The target is a PD(D/E)XK endonuclease domain-containing protein from Bacteria candidate phyla.

Target sequence: MNTKEKGDRAIGQAISHYISQNYEVCLPIGDKRSYDLVVEKGGSLKRVQVKFAGYYPNKDQCLVGLRITGGNQSYHYAKKYEKDDFDELFIYTERGAKYQIPWECVKARSEISIENKKYDEYKISQDTKVVNWGRL

Starting minibinder sequence: SELRRAADEFEAIMAEPARDFPAFYRRLLRAAQRYLRAVRRAGGSSSAGFREVLRAFLRLHRRLKREGSPEEDLQRLLSEETMQAIFNQ

The predicted pose of the binder on its target:
Amino acid sequence: MNTKEKGDRAIGQAISHYISQNYEVCLPIGDKRSYDLVVEKGGSLKRVQVKFAGYYPNKDQCLVGLRITGGNQSYHYAKKYEKDDFDELFIYTERGAKYQIPWECVKARSEISIENKKYDEYKISQDTKVVNWGRL
Amino acid sequence: SELRRAADEFEAIMAEPARDFPAFYRRLLRAAQRYLRAVRRAGGSSSAGFREVLRAFLRLHRRLKREGSPEEDLQRLLSEETMQAIFNQ
Repeated sequence: MNTKEKGDRAIGQAISHYISQNYEVCLPIGDKRSYDLVVEKGGSLKRVQVKFAGYYPNKDQCLVGLRITGGNQSYHYAKKYEKDDFDELFIYTERGAKYQIPWECVKARSEISIENKKYDEYKISQDTKVVNWGRL
Repeated sequence: SELRRAADEFEAIMAEPARDFPAFYRRLLRAAQRYLRAVRRAGGSSSAGFREVLRAFLRLHRRLKREGSPEEDLQRLLSEETMQAIFNQ
């Protein structure tokens, strides 16, 4: 499963989560923003950045990069997210854990190791069972 | 073409009344899966196809909510199980 597919799975899980919490969920048409979703509840809006945290066996860690990356085959750039780029992180890990973290509560600005004690209070769920709906 | 037929079927189901939700949901999910498979077979972007299906399901969710659909049906439509079924194609 490639990086795009992992990101798309994370967005699907985020949508499911916020809907289950009675938010309205808006998916921006474009992809130029520093966030993937806008969620609304009771008149309040949050801009949500959605990340997939890949598992790195040599470190036994799930890592998430907190950088805007871009360019083409000729150029590459990486820029750290700014304080006001979004309001909340939603992280889905390769090991099936889900986190909802206010952006202001994240101290690291370039990369974090998720699924550790520092972020336990933001863990909202763990995948229990994978359902294959291909036959339905 | 296969892709055009799959897209047309998906859109047609999206427009139907959801009077018998279990049957409607099963038909909708199968149509979405057929559409995503057709995108792949035509050499299209799986990511773009997934995003189109997600937007369609969000629009449907909003419509059904306005129409007063039961909360359990609204939850099922955008459940983790639904998302896994869409992405496991």

All structures and binding effects described here are computed predictions rather than measurements.

## Variant 1: position 29

Changing binder Leu29 to Arg is predicted to be neutral relative to the starting design, which remains the reference, meaning the best design so far. Neither side chain at this helix 2 position makes steady contact with the target. Binder Gln84 gains packing against target Trp133, without evident benefit.

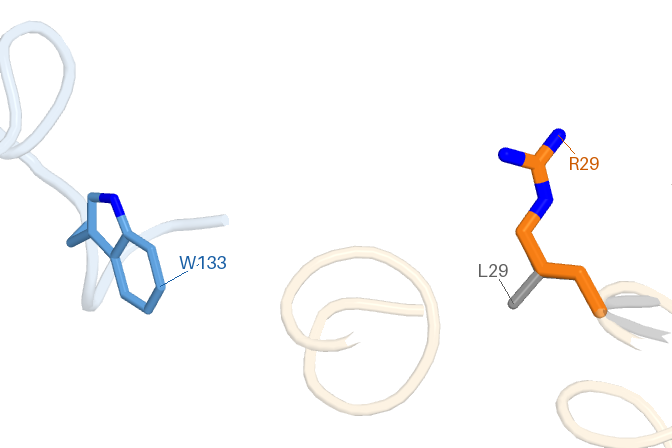
Leu29 to Arg, shown with target Trp133; in close-ups the old side chain is gray, the new one orange and target residues blue. Each close-up shows one of several predicted models, with close polar atoms joined by dashes; only those that persist from model to model count as bonds in the text.

## Variant 2: position 61

With His61 to Ile, in binder helix 3, the design ranks far lower and is dropped. Histidine packs against target Ile19, whereas the variant has no reliably placed complex. A branched aliphatic side chain may be a poor substitute for the flat, polar ring.

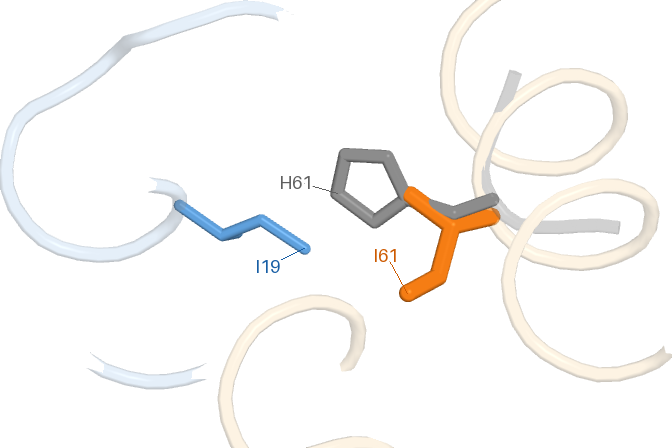
His61 to Ile, with target Ile19.

## Variant 3: positions 29 and 80

Leu29 to Phe with Glu80 to Leu comes out behind in the prediction and is not kept. Binder position 29 stays clear of the target. In helix 5, Leu80 preserves the backbone hydrogen bond to target Ser16 and removes a like-charge approach to target Asp127, but forfeits the salt bridge to target Lys98. Binder Met83 also loses target Ile15. Losing a polar partner for Lys98 is a plausible cost, although neither substitution is isolated.

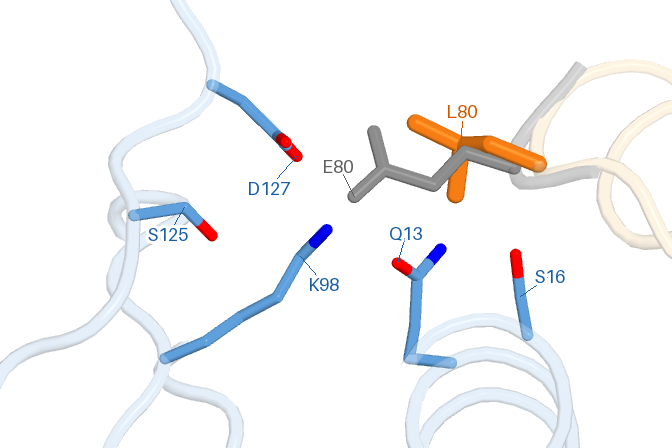
Glu80 to Leu, with target Gln13, Ser16, Lys98, Ser125 and Asp127.

## Variant 4: positions 50 and 87

Phe50 to Met with Phe87 to Leu ranks about level with the reference, which stands. In binder helix 3, Met50 packs on target Asp8, which Phe50 only grazes. In helix 5, the smaller Leu87 keeps target Arg9 but gives up Asp8 and Gly12, while binder Asn88 gains packing on that arginine. These gains and losses may offset one another.

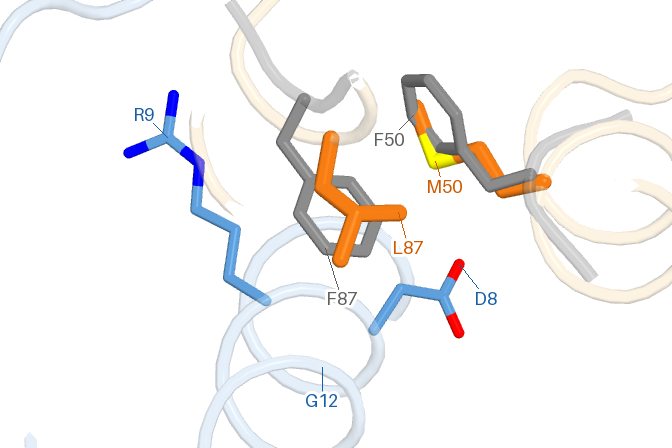
Phe87 to Leu and Phe50 to Met, with target Asp8, Arg9 and Gly12.

## Variant 5: position 55

Arg55 to Trp is strongly disfavored by the calculation and is discarded. The arginine, in binder helix 3, lies against Leu27 in a target loop; with tryptophan, the binding geometry is uncertain. A bulky, rigid ring may fit this loop less well than a long, flexible side chain.

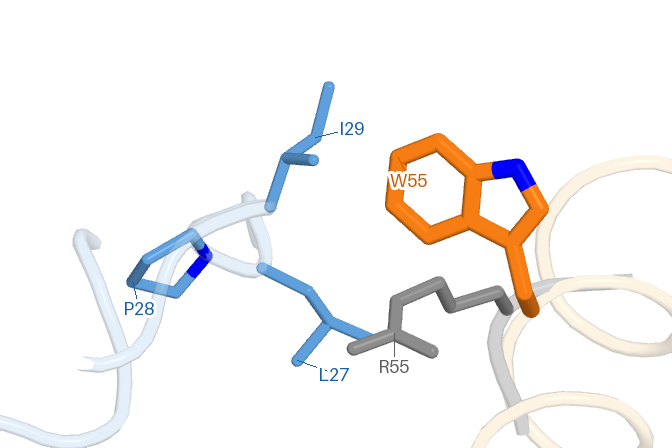
Arg55 to Trp, with target Leu27, Pro28 and Ile29.

## Variant 6: positions 78 and 80

Combining Leu78 to Phe with Glu80 to Ala gives a much poorer predicted binder, so the reference is unchanged. Both original residues hydrogen-bond through the backbone to target Ser16. Leu78, in binder helix 4, also packs on target Ile19, and Glu80 pairs with target Lys98. The variant yields no dependable pose. Crowding by the ring, loss of the salt bridge or both could be responsible.

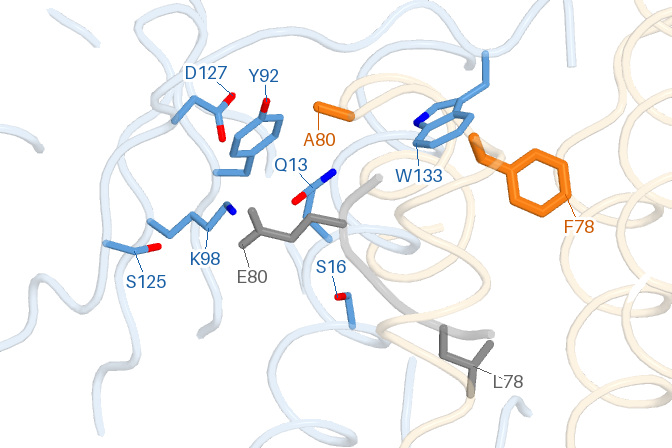
Glu80 to Ala and Leu78 to Phe, overlaid on the reference pose, with target residues including Gln13, Ser16 and Lys98.

## Variant 7: positions 69 and 87

Ser69 to Met with Phe87 to His ranks higher and becomes the reference, carrying both substitutions forward. Binder loop position 69 has no steady target contact in either form. His87 keeps the packing on target Asp8 and Arg9, exchanges Gly12 for Met1 and Glu5, and hydrogen-bonds to the Glu5 backbone. A polar ring plausibly suits this charged stretch of helix, though the pairing prevents assigning credit.

Elsewhere, binder Arg51 gains packing on target Leu27, and binder Arg55 bonds to the Leu27 backbone and packs on target Ile29. Binder Lys65, Met83 and Asn88 lose their links to target Glu24, Ile15 and Arg9, respectively.

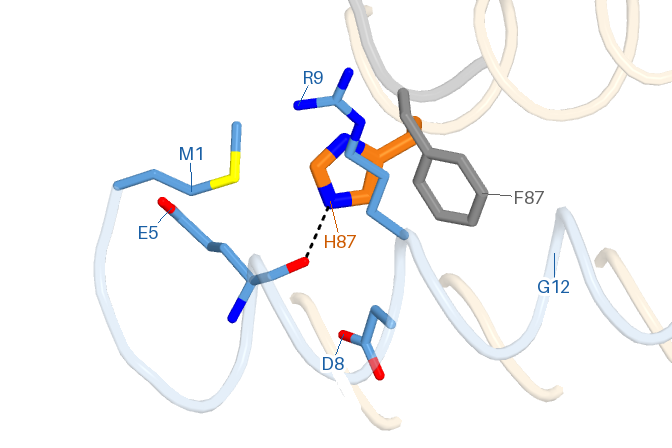
Phe87 to His, with target Met1, Glu5, Asp8, Arg9 and Gly12.

## Variant 8: positions 50 and 51

Phe50 to Arg with Arg51 to Ser comes out far behind in the prediction and is set aside. Binder Arg50 replaces packing on target Asp8 with a salt bridge, but the short Ser51 loses both the packing on target Leu27 and the salt bridge to target Asp36. The pose shifts: binder Leu54 leaves Leu27, and binder Arg55 loses its backbone bonds to that loop. New packing by binder Leu58 on target Leu27 and binder Asn88 on target Leu136 apparently does not compensate.

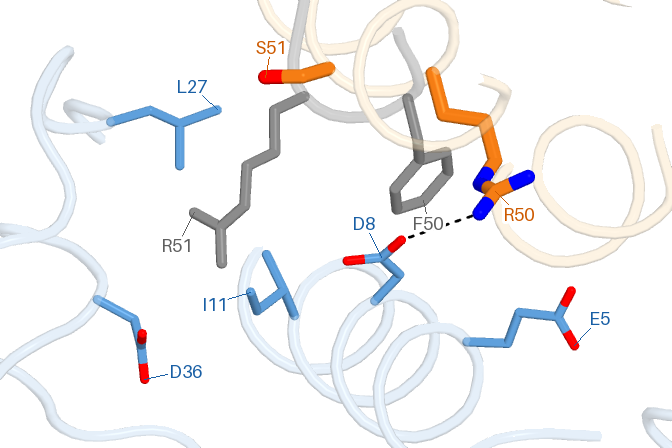
Arg51 to Ser and Phe50 to Arg, with target Glu5, Asp8, Ile11, Leu27 and Asp36.

## Variant 9: positions 30 and 51

Arg30 to Asn with Arg51 to Tyr is predicted to be highly deleterious and is not retained. No trustworthy complex emerges. Binder Arg30, in helix 2, has no steady target contact, so suspicion falls on position 51, where tyrosine, like serine, cannot form a salt bridge with target Asp36. An effect of Asn30 on the binder's fold remains possible.

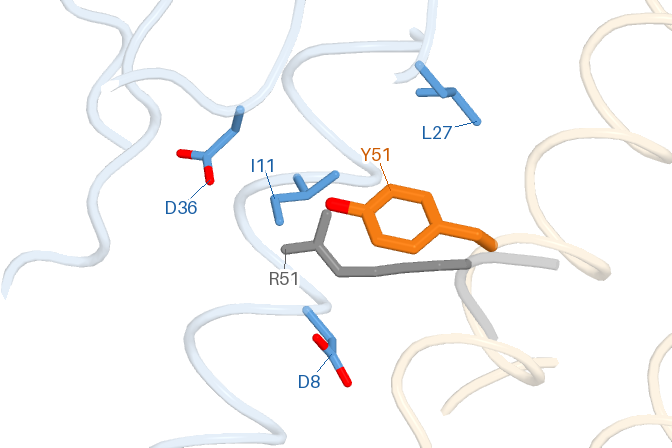
Arg51 to Tyr, with target Asp8, Ile11, Leu27 and Asp36.

## Variant 10: position 84

Gln84 to Glu makes a better predicted binder, which becomes the reference. The glutamine, in binder helix 5, only brushes target Gln13. Glutamate hydrogen-bonds to that residue, packs against target Arg9 and forms a salt bridge with it. Because the side chains are nearly the same size, the complementary charge probably explains the gain, which comes despite binder Arg55 losing a hydrogen bond to the target Ile29 backbone.

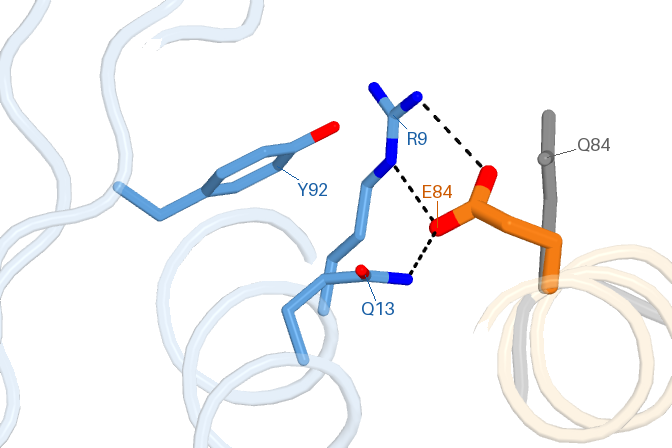
Gln84 to Glu, with target Arg9, Gln13 and Tyr92.

## Variant 11: position 58

The calculation strongly disfavors Leu58 to Gln, and leucine stays. From binder helix 3, it packs on target Ile15 and Val25, while the glutamine variant cannot be positioned with confidence. Burying an amide against this nonpolar patch would likely cost hydration without supplying replacement hydrogen bonds.

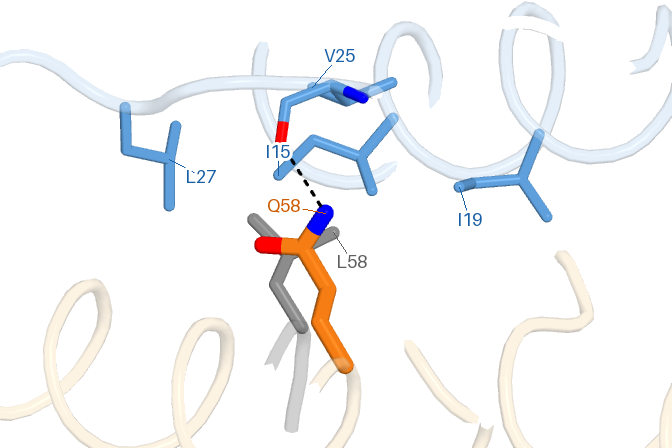
Leu58 to Gln, with target Ile15, Ile19, Val25 and Leu27.

## Variant 12: positions 49 and 78

Gly49 to Ala with Leu78 to Met comes out ahead in the prediction, and both enter the reference. The contacts do not explain the gain: binder position 49 stays off the target, and Met78, like leucine, packs on target Ile19 and makes a backbone hydrogen bond to target Ser16. Alanine may stabilize helix 3, or the flexible methionine may fit more closely.

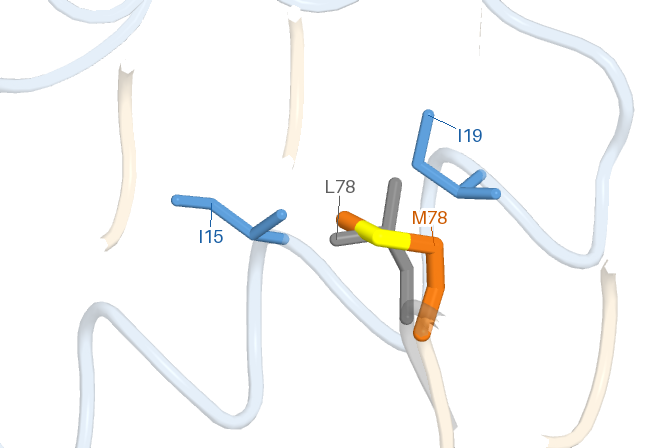
Leu78 to Met, with target Ile15 and Ile19.

## Variant 13: positions 58 and 62

Leu58 to Val with Arg62 to Asn ranks lower and is dropped. Binder Val58 touches target Leu27 instead of Ile15, Ile19 and Val25. Arg62, in helix 3, forms a salt bridge with target Glu24 and bonds to the target Val25 backbone, whereas asparagine scarcely reaches Glu24. Binder Arg51, Leu54 and Arg55 also lose interactions with target Leu27, although Leu54 gains target Gly12. Both replacements may be too short.

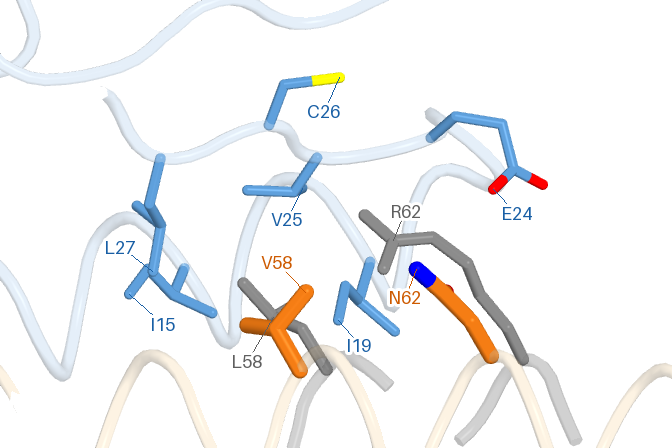
Leu58 to Val and Arg62 to Asn, with target Ile15, Ile19, Glu24, Val25, Cys26 and Leu27.

## Variant 14: positions 61 and 79

His61 to Leu with Ser79 to Thr is a much poorer predicted binder and is not kept. Local contacts offer little explanation: binder Leu61 still packs on target Ile19, and binder loop residue 79 still skims target Ser16. Farther away, binder Arg51 loses packing on target Leu27, binder Arg55 its bond to that residue's backbone, and binder Glu80 its backbone bond to target Gln13. Together with variant 2, this suggests that histidine supplies more than hydrophobic contact.

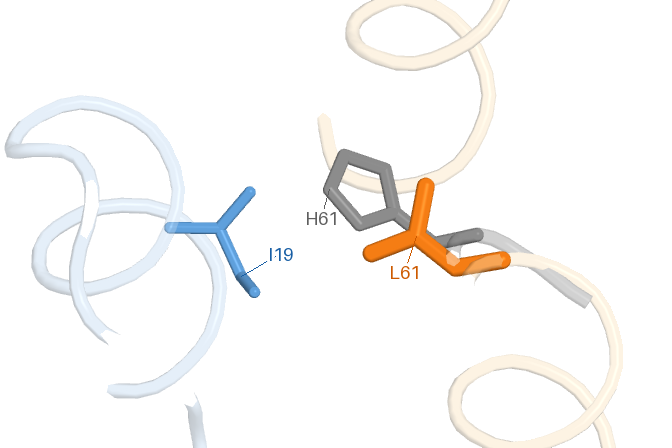
His61 to Leu, with target Ile19.

## Variant 15: positions 55 and 58

With Arg55 to Lys and Leu58 to Phe, the design ranks far lower, leaving the reference in place. The complex is poorly defined. Binder Arg55 bonds to the backbones of target Leu27 and Pro28 and packs on Leu27 and Ile29; lysine keeps the charge but lacks the broad guanidinium group. Phenylalanine may also overfill the space against target Ile15, Ile19 and Val25. Either could account for the result.

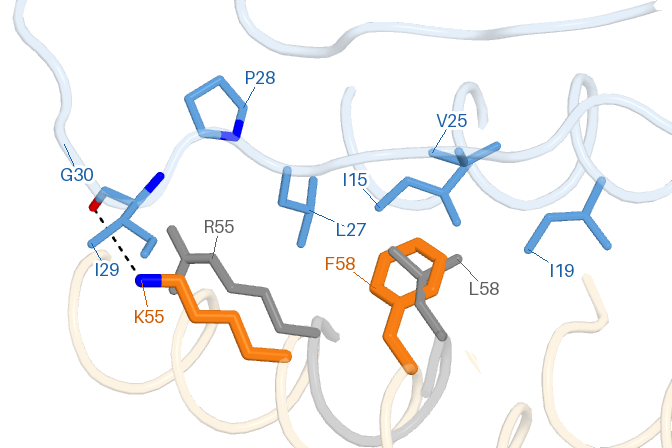
Leu58 to Phe and Arg55 to Lys, with target Ile15, Ile19, Val25 and Leu27 through Gly30.

## Variant 16: positions 46 and 80

Ser46 to Ala with Glu80 to Ser is predicted to be neutral and is not adopted. Binder position 46, in helix 3, makes no steady target contact. Ser80 keeps the backbone bonds to target Gln13 and Ser16, and replaces glutamate's packing and salt bridge with hydrogen bonds to target Gln13 and Lys98. Binder Leu54 gains target Gly12. Given the leucine and alanine variants, position 80 appears to need polarity more than charge.

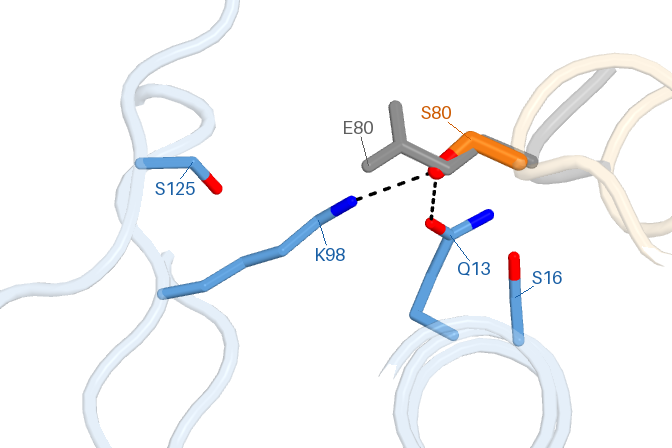
Glu80 to Ser, with target Gln13, Ser16, Lys98 and Ser125.

## Variant 17: positions 65 and 79

Lys65 to Glu with Ser79 to Pro falls far behind in the prediction and is discarded. No convincing pose is found, although binder Lys65 has no steady target contact in the reference and Ser79 only brushes target Ser16. Glutamate might repel target Glu24, the lysine's partner in the starting design, or proline might distort the loop between binder Met78 and Glu80.

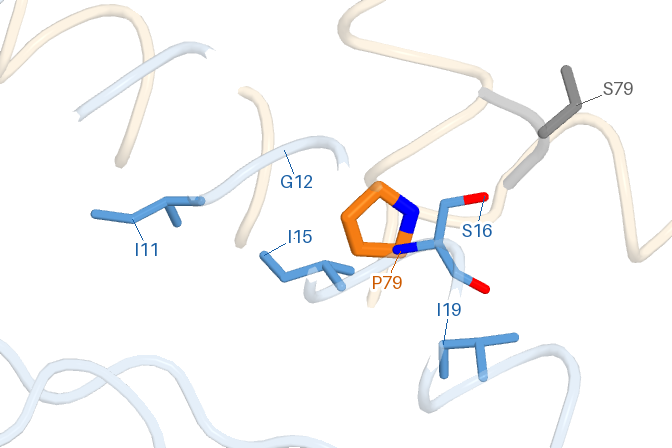
Ser79 to Pro, overlaid on the reference pose, with target Ile11, Gly12, Ile15, Ser16 and Ile19.

## Variant 18: positions 45 and 52

Ser45 to Asp with Glu52 to Ala ranks about the same as the reference, which is retained. Neither original residue engages the target steadily. Asp45, in a binder loop, makes only glancing contact with target Lys4, probably too little for the opposite charges to matter, and Ala52 in helix 3 stays clear.

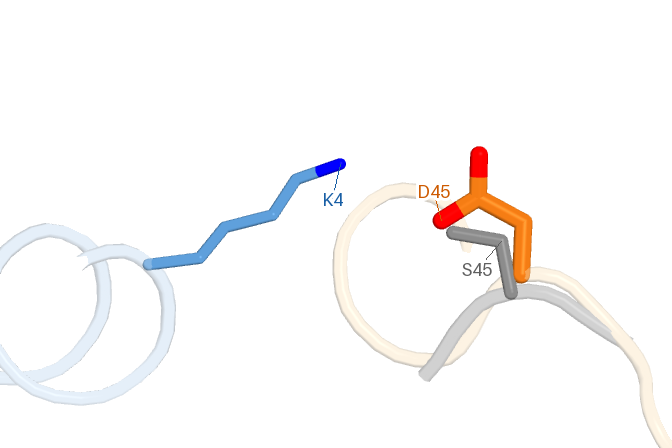
Ser45 to Asp, with target Lys4.

## Final design and target preferences

The best design is variant 12, which carries Gly49 to Ala, Ser69 to Met, Leu78 to Met, Gln84 to Glu and Phe87 to His. It ranks far higher than the starting design, and its interface is predicted with confidence.

Final sequence: SELRRAADEFEAIMAEPARDFPAFYRRLLRAAQRYLRAVRRAGGSSSAAFREVLRAFLRLHRRLKREGMPEEDLQRLMSEETMEAIHNQ

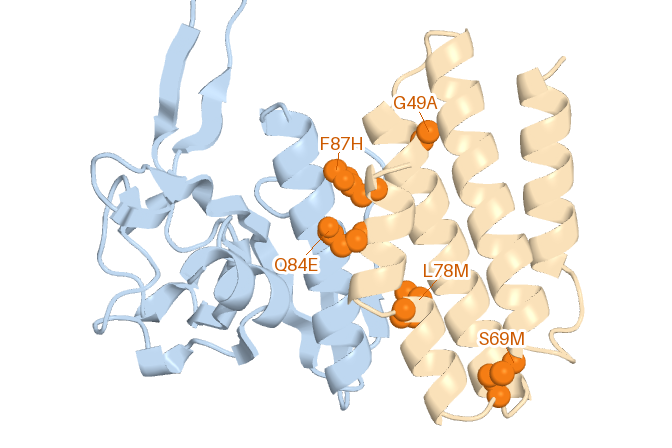
The final complex, with the target pale blue, the binder pale orange and side chains that differ from the start as orange spheres.

The predictions favor medium-sized, nonaromatic hydrophobic side chains against target Ile15, Ile19, Val25 and Leu27, supplied by binder Leu54, Leu58 and Met78, with His61 alongside. Around this patch they favor binder arginines: Arg51 for target Leu27 and an aspartate (Asp8 in the final model, Asp36 in some earlier ones), Arg55 for the target Leu27 and Pro28 backbone, and Arg62 for target Glu24. Along binder helix 5, they favor a polar residue at 80 for target Lys98, glutamate at 84 for target Arg9, and histidine at 87 near target Glu5.

The calculations argue most directly against binder Trp55, Gln58 and Ile61. From paired substitutions, and so less certainly, they also argue against replacing Arg51, shortening Arg62, resizing Leu58, placing a nonpolar residue at 80, or introducing Glu65, Phe78 or Pro79.